Target, a putative acyl carrier protein from Streptomyces: MSTFTLDDLRTMLREGAGVDDSVDLDVPILDTPFSSLGYDSLAMLEIAARIEQQLGVHVPDELVERLTTPRAVLEYVGRHLAEVA

Starting binder, a nanobody: QVQLQESGGGLVQAGGSLRLSCAASGSDFSFFFRDWDRQAPGKQRELVATILSTESTFYADSVKGRFTISRDNAKNTVYLQMNSLKPEDTAVYYCNAFLTDDDEPSNWYWGQGTQVTVSS

The predicted pose of the binder on its target:
């Protein structure tokens, strides 16, 4: 079974939307809202598109604004990875 | 060890209501992702409702407006309130939980299922 870890999400954030110079993604961030990490709604739509492109997990646009923390993203993606495999 | 137990299923007439419960034991599930799936005979398992650790809820289109997922953290229990039931809602309903942590692999926990039968 494929897994999607916090480190995988960190990589996606760095490569896709980029990282604000004042933000450290390598600290505990599971429950830190993406807005506090410097990511706006456009950035999160890009991350959702990457998730679908790379993992095959569809993330509806209306869901994107409700996945406000890394934990929520990992929960959603992890659940749906089992279904695409 | 973590265990999930569904209850509340049964036989109900179309238009009726049922409330399913999913009680967790062996760990505190206050922040665990939980959903309800269902599987009708001869069909693929279908995601019905999800409640995220952020308390956000999501529903399959087929149940929107009729089903409500909720959580009672004091009882380590997740509920599915099913109103306006239709014969096509007949299925075995499963709950699950998905735990993830900064430093540990994600773990899935599944219940054994509870039968819901809706007669016309």
């Amino acid at each position: 079974m494929s897994t999607f870890t916090l480190d995988d999400l960190r990589t996606m954030l760095r490569e896709g939307a980029g990282v604000d110079d004042s933000v450290d993604l390598d600290v505990p961030i599971l429950d830190t809202p993406f807005s506090s990490l410097g990511y706006d709604s456009l950035a999160m739509l890009e991350i959702a598109a990457r998730i679908e492109q790379q993992l095959g997990v569809h993330v509806p646009d209306e869901l994107v604004e409700r996945l406000t923390t890394p934990r929520a993203v990992l929960e959603y993606v992890g659940r749906h990875l089992a279904e695409v495999a | 060890q973590v265990q999930l137990q569904e209850s509340g299923g049964g036989l109900v007439q179309a238009g009726g209501s049922l409330r399913l419960s999913c009680a967790a034991s062996g760990s505190d599930f206050s922040f665990f992702f939980r959903d309800w799936d269902r599987q009708a005979p001869g069909k693929q398992r279908e995601l019905v409702a999800t409640i995220l650790s952020t308390e956000s809820t999501f529903y399959a289109d087929s149940v929107k407006g009729r089903f409500t997922i909720s959580r009672d953290n004091a009882k380590n229990t997740v509920y599915l309130q099913m109103n306006s039931l239709k014969p096509e809602d007949t299925a075995v309903y499963y709950c699950n939980a998905f735990l993830t942590d900064d430093d540990e692999p994600s773990n899935w926990y599944w219940g054994q299922g509870t039968q819901v039968t809706v007669s016309s």

Every structure and every outcome below is a computer model's prediction, and none has been tested at the bench. Residues are numbered sequentially along each chain.

## Trial 1: Phe98, Asp101, Asp102 and Trp108

Do Phe98 to Leu, Asp101 to Thr, Asp102 to Glu and Trp108 to Gln, made together, affect how the binder binds the target? All four positions lie in CDR3, the nanobody's longest loop. What the old residues touched can't be said, because the model doesn't place the starting binder reliably.

They seem to: predicted binding improves, and all four substitutions are carried forward. In the new model, Leu98 rests against the target's Glu75 and Arg79. Glu102 forms a salt bridge with Arg10 and sits by Pro28 and Leu30, while Thr101 only grazes Leu30 and Gln108 has no lasting contact. The pairing of negative Glu102 with positive Arg10 probably helps, but the four changes can't be separated.

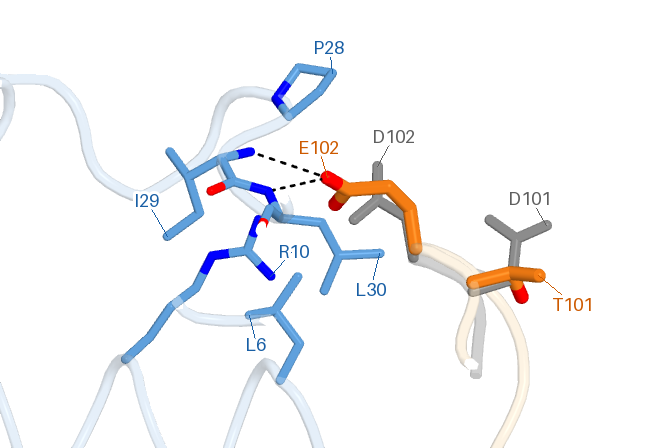
Asp101 to Thr and Asp102 to Glu, with old side chains in gray, new ones in orange and the target's Leu6, Arg10, Pro28, Ile29 and Leu30 in blue. Each close-up shows one of several predicted models, with close polar atoms joined by dashes; only those that persist from model to model count as bonds in the text.

## Trial 2: Phe33, Ser56 and Glu104

Is the combination of Phe33 to Val, Ser56 to Val and Glu104 to Gly an upgrade over the parent sequence for binding? Phe33, in CDR1, lies against the target's Glu75 and Arg79. Ser56, in CDR2, rests on Arg66, and Glu104, in CDR3, has no stable partner.

Yes, it's a predicted upgrade, and all three substitutions join the parent sequence. The whole binder shifts on the target. Val33 keeps Glu75 but gives up Arg79, Val56 stays on Arg66, and Gly104 lightly touches Phe4 and Thr5. Leu52 now reaches Ala72 and Glu75. That new nonpolar contact with Ala72 may be part of the gain, though the shift makes it hard to credit any one change.

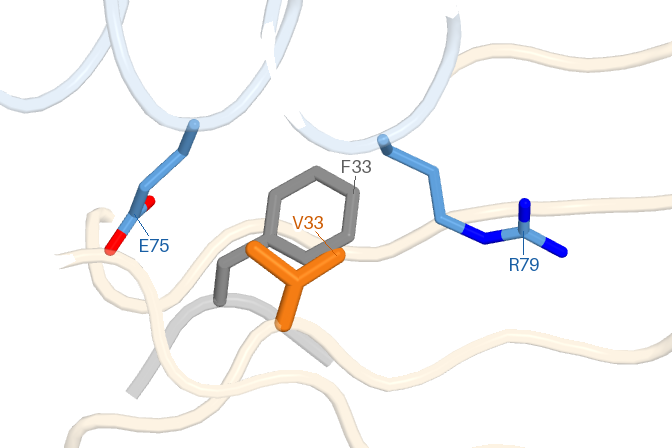
Phe33 to Val, beside the target's Glu75 and Arg79.

## Trial 3: Val56 and Phe58

Are Val56 to Asn and Phe58 to Leu, taken together, favourable or unfavourable for binding? Both positions are in CDR2. Val56 sits against the target's Arg66, and Phe58 lies among Leu63, Tyr76 and His80.

Unfavourable, by the model's estimate, so the parent sequence is unchanged. Asn56 still covers Arg66, and its side chain adds a hydrogen bond to that residue's backbone. Leu58 holds Leu63 and Tyr76 but lets go of His80. Nearby, Leu52 loses Ala72 while Thr54 gains it. These exchanges nearly balance, and the contacts don't clearly explain the loss.

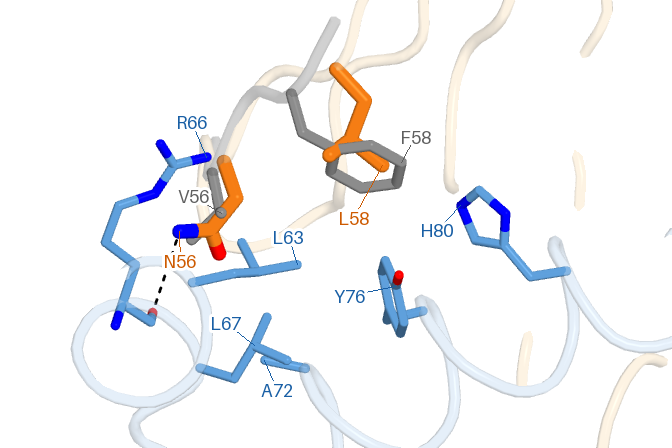
Val56 to Asn and Phe58 to Leu, near the target's Leu63, Arg66, Leu67, Ala72, Tyr76 and His80.

## Trial 4: Asp35, Glu102 and Pro105

Say we engineer Asp35 to Pro, Glu102 to Phe and Pro105 to Val into the binder. Gain, loss, or no real change in binding? In the parent sequence, Asp35 makes a salt bridge with the target's Arg79. Since the shift in trial 2, Glu102 pairs backbone to backbone with Leu6 and also lies against it. Pro105 covers Gly78.

A large predicted loss, and none of the three is kept. The model no longer settles on a reliable arrangement, so there are no new contacts to read. One likely contributor is Asp35: proline has no charge with which to answer Arg79. The other two changes may matter as well.

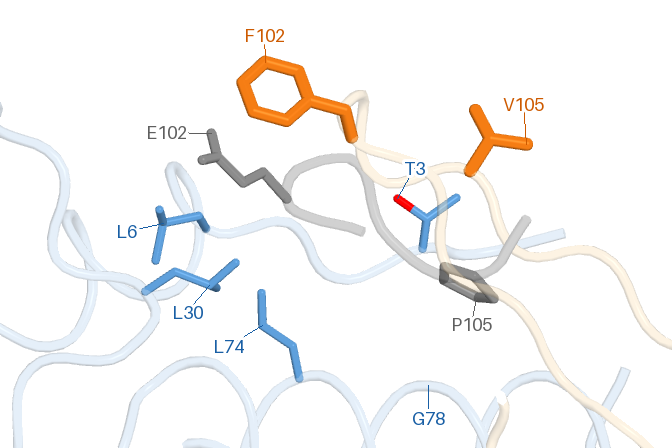
Glu102 to Phe and Pro105 to Val, laid onto the earlier design's pose near the target's Thr3, Leu6, Leu30, Leu74 and Gly78.

## Trial 5: Phe58 and Gly104

Would a variant with Phe58 to Val and Gly104 to Ser bind the target less well than the parent sequence? Phe58 still touches the target's Leu63, Tyr76 and His80, and Gly104 makes only light contact with Phe4 and Thr5.

Yes, less well, according to the prediction, so both are dropped. Val58 stays on Leu63 and Tyr76 without reaching His80, and Ser104 has no dependable contact. Pro105, though unchanged, comes away from Gly78. Losing that neighbouring contact may be part of the cost.

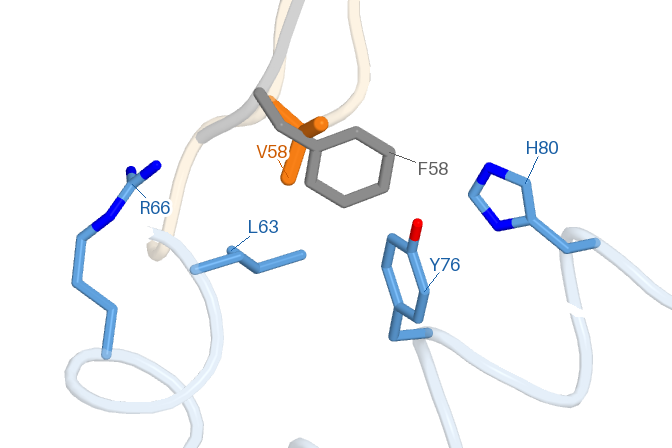
Phe58 to Val, near the target's Leu63, Arg66, Tyr76 and His80.

## Trial 6: Asp28, Ser53, Val56 and Thr100

Do Asp28 to Ser, Ser53 to Thr, Val56 to Asn and Thr100 to Val together affect how the binder binds the target? Asp28, in CDR1, touches nothing lasting. Ser53 hydrogen-bonds to the target's Glu75 through both its backbone and its side chain. Val56 covers Arg66, and Thr100 lies on Leu74 and Glu75.

They don't appear to: predicted binding is about the same, and the parent sequence stands. Thr53 keeps both hydrogen bonds, Asn56 bonds to the backbone of Arg66, and Val100 holds the same two neighbours as Thr100. Serine and threonine both carry a hydroxyl, which probably explains why position 53 tolerates the swap here.

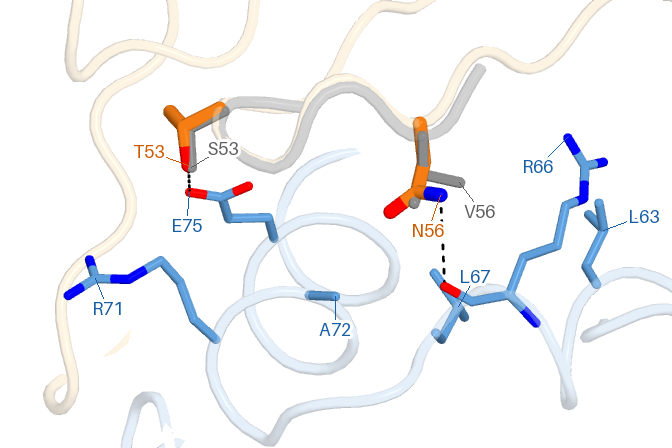
Ser53 to Thr and Val56 to Asn, near the target's Leu63, Arg66, Leu67, Arg71, Ala72 and Glu75.

## Trial 7: Val56 and Pro105

Is pairing Val56 to Ile with Pro105 to Tyr an upgrade over the parent sequence for binding? Val56 rests on the target's Arg66, and Pro105 on Gly78.

No, it's a predicted downgrade, and neither substitution is kept. Ile56 does slightly more than valine, touching Leu67 as well as Arg66. Tyr105, however, finds no stable place on the target. Gly78 offers little surface, and a large ring may simply not settle there as the compact proline does.

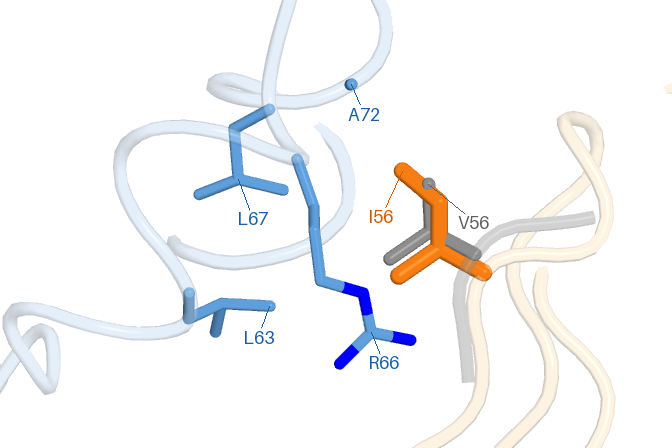
Val56 to Ile, near the target's Leu63, Arg66, Leu67 and Ala72.

## Trial 8: Ser53 and Asp103

Are Ser53 to Phe and Asp103 to Glu favourable or unfavourable for binding? Ser53 holds the target's Glu75 with two hydrogen bonds, one from its backbone and one from its side chain. Asp103, in CDR3, brushes Thr3 and Thr5.

Unfavourable, the model predicts, and the parent sequence stays as it is. Phe53 keeps the backbone hydrogen bond and leans on Arg71, while Glu103 touches the same two threonines as before. Phenylalanine's side chain can't hydrogen-bond to Glu75, which likely accounts for some of the loss.

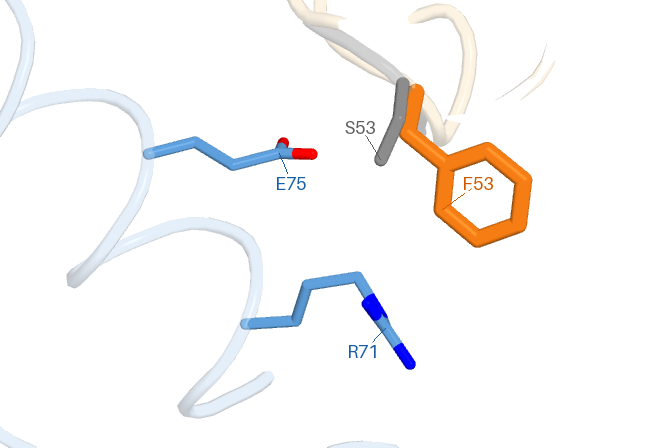
Ser53 to Phe, beside the target's Arg71 and Glu75.

## Trial 9: Thr54, Val56, Glu102 and Asp103

Say we engineer Thr54 to Gln, Val56 to Met, Glu102 to Tyr and Asp103 to Thr into the binder. Gain, loss, or no real change in binding? Thr54 lightly touches the target's Thr69, Arg71, Ala72 and Glu75. Val56 covers Arg66, Glu102 pairs with Leu6, and Asp103 grazes Thr3 and Thr5.

A predicted loss, so all four are set aside. Yet Tyr102 looks busy: it keeps the backbone pairing with Leu6, spreads over Leu30, Arg71, Leu74 and Glu75, and hydrogen-bonds to Arg71 and Glu75. Gln54 leans on Arg71, Met56 stays on Arg66, and Thr103 touches only Thr5. Meanwhile Phe58 leaves His80, Thr100 leaves Leu74 and Pro105 leaves Gly78. The large tyrosine may gain its contacts at its neighbours' expense.

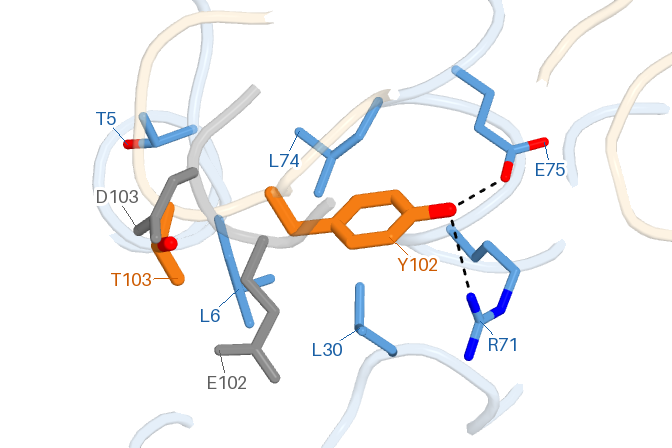
Glu102 to Tyr and Asp103 to Thr, near the target's Thr5, Leu6, Leu30, Arg71, Leu74 and Glu75.

## Trial 10: Leu52, Phe58 and Asp103

Would a variant with Leu52 to Val, Phe58 to Asn and Asp103 to Ser bind the target less well than the parent sequence? Leu52 lies against the target's Ala72 and Glu75, Phe58 against Leu63, Tyr76 and His80, and Asp103 lightly against Thr3 and Thr5.

Yes, far less well, by prediction, and nothing is carried forward. Val52 keeps Glu75 but no longer reaches Ala72. Asn58 gains a hydrogen bond to Tyr76 yet loses His80, and Ser103 behaves like the old aspartate. Thr57 also drops its backbone hydrogen bond to Arg66. Valine's shorter side chain probably explains the missing Ala72 contact, though not necessarily the whole drop.

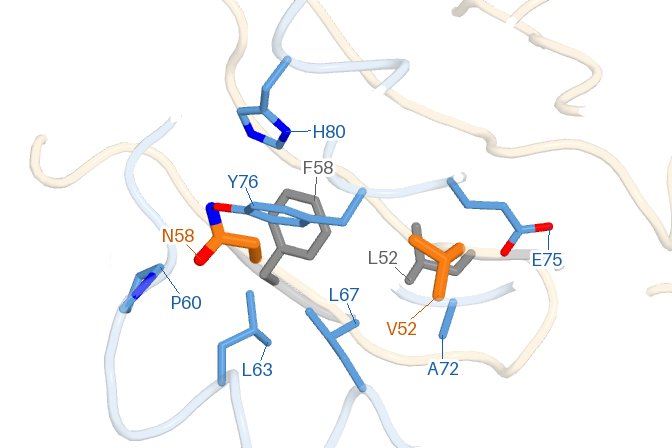
Leu52 to Val and Phe58 to Asn, near the target's Pro60, Leu63, Leu67, Ala72, Glu75, Tyr76 and His80.

## Trial 11: Leu52 and Leu98

Do Leu52 to Tyr and Leu98 to Val affect how the binder binds the target? Leu52 touches the target's Ala72 and Glu75, and Leu98 rests on Arg79.

They seem to: predicted binding weakens sharply, and the parent sequence holds. Tyr52 lies on Glu75 and Tyr76 instead, losing Ala72, and Val98 has no lasting contact. Phe58 leaves Tyr76, Pro105 leaves Gly78, and Thr57 loses its backbone hydrogen bond to Arg66. Valine is shorter than leucine, which may be why it misses Arg79.

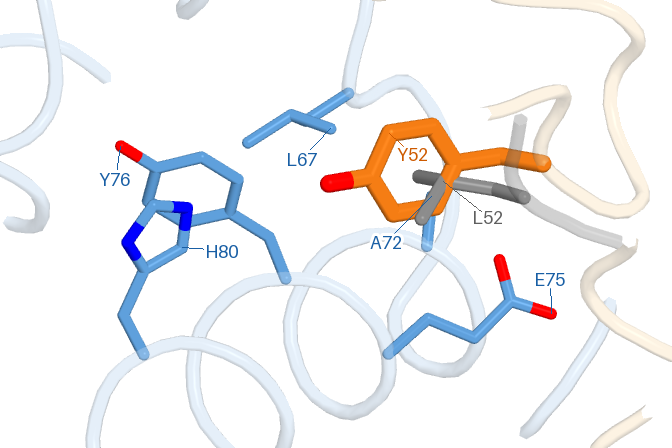
Leu52 to Tyr, near the target's Leu67, Ala72, Glu75, Tyr76 and His80.

## Trial 12: Ser53, Asn96, Gly104 and Pro105

Is the set of Ser53 to Thr, Asn96 to Asp, Gly104 to Phe and Pro105 to Gln an upgrade over the parent sequence for binding? Ser53 holds the target's Glu75 by two hydrogen bonds. In CDR3, Asn96 just meets Arg79, Gly104 brushes Phe4 and Thr5, and Pro105 covers Gly78.

No, it's a large predicted downgrade, and all four are discarded. Thr53 keeps its bonds, Asp96 gains a salt bridge with Arg79, and Phe104 lies on Leu74. But Gln105 has no stable contact, and Leu98, Thr100 and Glu102 lose side-chain contacts with Arg79, Leu74 and Leu6. Putting a bulky ring where glycine had no side chain may crowd the loop.

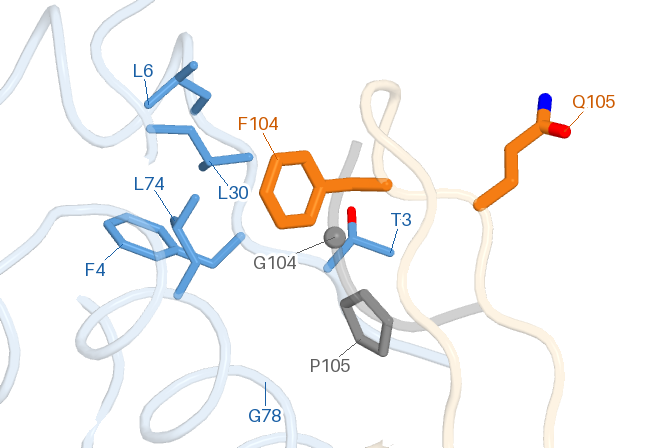
Gly104 to Phe and Pro105 to Gln, near the target's Thr3, Phe4, Leu6, Leu30, Leu74 and Gly78.

## Trial 13: Phe58 and Thr100

Are Phe58 to Ile and Thr100 to Val favourable or unfavourable for binding? Phe58 touches the target's Leu63, Tyr76 and His80, and Thr100 lies on Leu74 and Glu75.

Favourable, the model predicts, and both substitutions enter the parent sequence. Ile58 keeps Leu63 and Tyr76 without His80, Val100 keeps both of its neighbours, and Leu47, in the framework, now reaches Glu83. Valine's extra nonpolar surface may suit Leu74, but the same change brought no gain in the company of trial 6, so the credit stays shared.

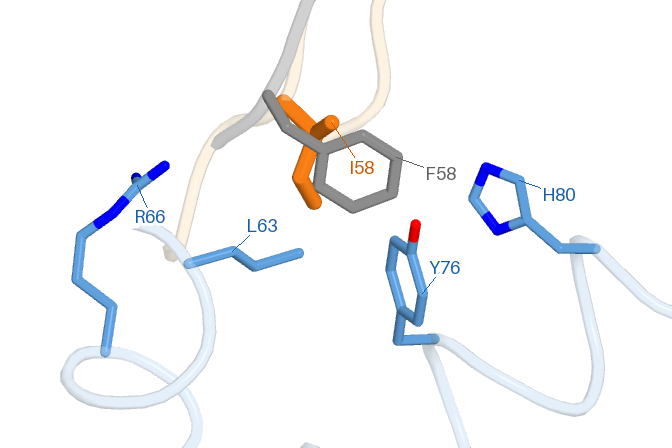
Phe58 to Ile, near the target's Leu63, Arg66, Tyr76 and His80.

## Trial 14: Phe32 and Glu55

Say we engineer Phe32 to Tyr and Glu55 to Gly into the binder. Gain, loss, or no real change in binding? Neither Phe32, in CDR1, nor Glu55, in CDR2, has a lasting contact with the target.

No real change is predicted, so the parent sequence stays. Tyr32 and Gly55 are equally idle. Val33 picks up Arg79 while Leu47 lets go of Glu83. Substitutions at positions that don't touch the target would be expected to matter little.

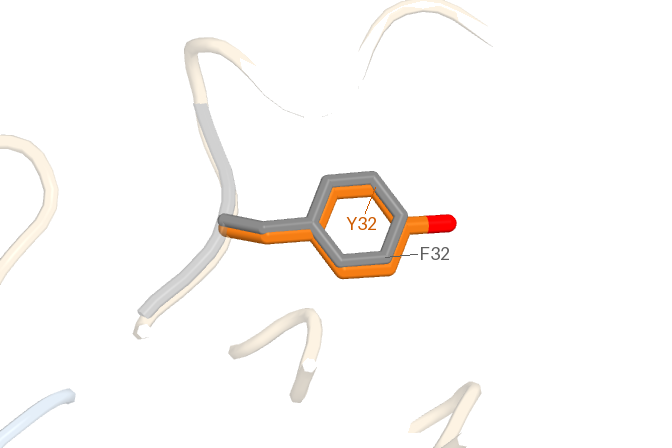
Phe32 to Tyr, with no target residue close enough to be drawn.

## Trial 15: Leu52 and Ser53

Would a variant with Leu52 to Lys and Ser53 to Arg bind the target less well than the parent sequence? Leu52 lies on the target's Ala72 and Glu75, and Ser53 makes its two hydrogen bonds to Glu75.

Yes, far less well, by the model's reckoning, and both are rejected. The model gives no dependable placement, so the new contacts are unknown. A charged lysine is a poor match for nonpolar Ala72, which may be one reason.

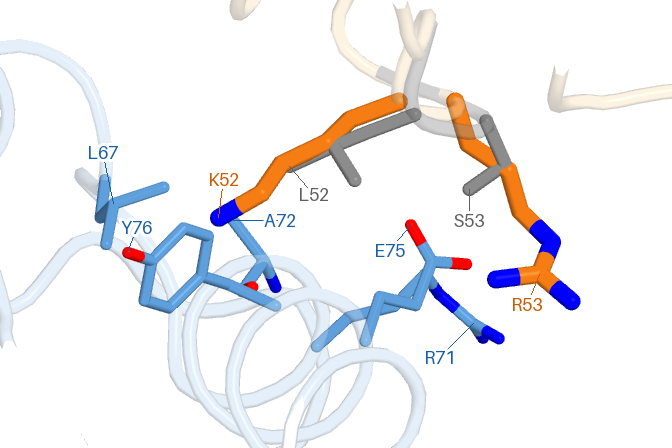
Leu52 to Lys and Ser53 to Arg, laid onto the earlier design's pose near the target's Leu67, Arg71, Ala72, Glu75 and Tyr76.

## Trial 16: Leu98 and Pro105

Do Leu98 to Phe and Pro105 to Gln affect how the binder binds the target? Leu98 rests on the target's Arg79, and Pro105 on Gly78.

They seem to: predicted binding weakens, and neither is kept. Phe98 remains on Arg79, and Gln105 only skims Gly78. Leu47 gains Arg79, and the backbone of Val100 gains a hydrogen bond to Arg71. Polar, flexible glutamine may be a weaker partner for Gly78 than proline, but the contacts alone don't settle it.

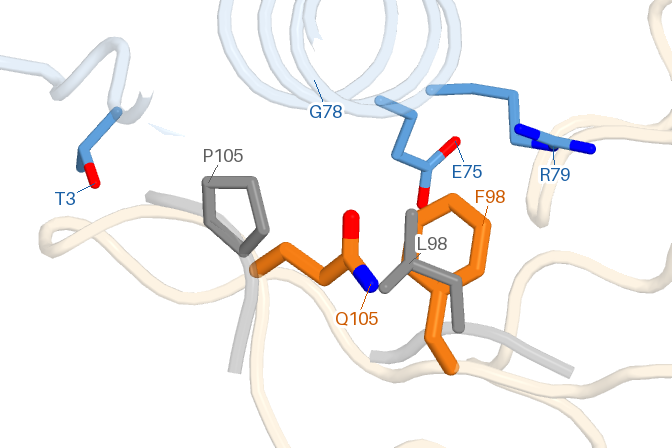
Leu98 to Phe and Pro105 to Gln, near the target's Thr3, Glu75, Gly78 and Arg79.

## Trial 17: Leu52 and Val100

Is combining Leu52 to Met with Val100 to Gly an upgrade over the parent sequence for binding? Leu52 touches the target's Ala72 and Glu75, and Val100 covers Leu74 and Glu75.

No, it's a large predicted downgrade, and the parent sequence is unchanged. Met52 moves to Glu75 and Tyr76, losing Ala72, although Thr54 picks that residue up. Gly100 has no lasting contact, and Leu47 leaves Glu83. With no side chain, glycine can't cover Leu74, a likely part of the loss.

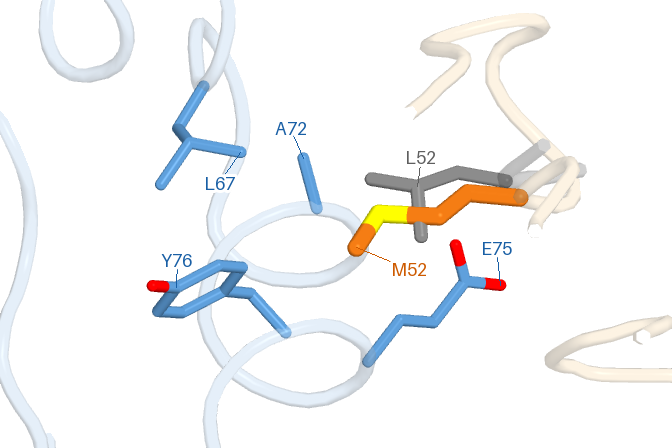
Leu52 to Met, near the target's Leu67, Ala72, Glu75 and Tyr76.

## What this target wants from a binder

The best design overall is the parent sequence as it stood after trial 13. It is predicted to be far better than the starting binder, with moderate confidence in its interface.

Final binder: QVQLQESGGGLVQAGGSLRLSCAASGSDFSFFVRDWDRQAPGKQRELVATILSTEVTIYADSVKGRFTISRDNAKNTVYLQMNSLKPEDTAVYYCNALLVTEDGPSNQYWGQGTQVTVSS

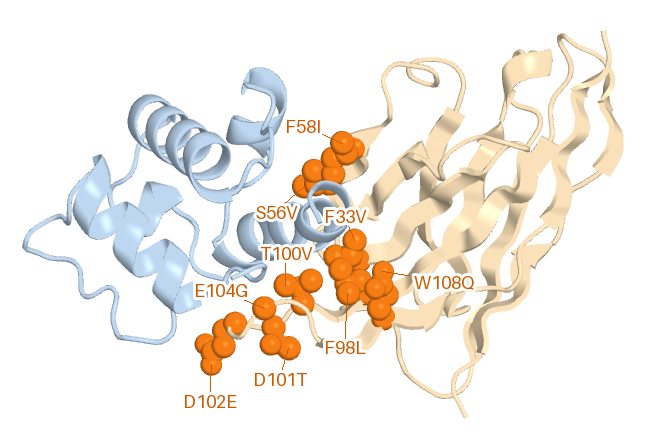
The whole final complex, with the target in pale blue, the binder in pale orange and the side chains that differ from the start as orange spheres.

The predictions favor a nonpolar centre framed by charge pairs and hydrogen bonds. Leucine at 52, against Ala72 and Glu75, is the most consistent choice: valine, tyrosine, lysine and methionine all came with large predicted losses, though always alongside other changes. Position 100 favors a side chain that covers Leu74 and Glu75, as threonine and valine do and glycine can't. Position 58 does best as isoleucine, on Leu63 and Tyr76, although the contacts don't show why leucine and valine fared worse in their own combinations.

Around that centre, Asp35 and Asp37 answer the positive charge of Arg79, and the predictions favor keeping them. Position 53 wants a small residue with a hydroxyl to bond with Glu75. Serine is the safe choice, and threonine keeps the same bonds. Valine at 56 suits Arg66, but the alternatives there gave mixed results.

In CDR3, the predictions favor leucine at 98 on Arg79, glutamate at 102 beside Leu6, glycine at 104 and proline at 105 on Gly78. Every replacement tried at these four, once they were in place, came in a losing combination, so the pattern is suggestive rather than proven. What to avoid is bulk at 104, charge at 52, and trusting a new contact by itself: Tyr102, Asn58 and Asp96 all gained bonds in variants predicted to bind worse.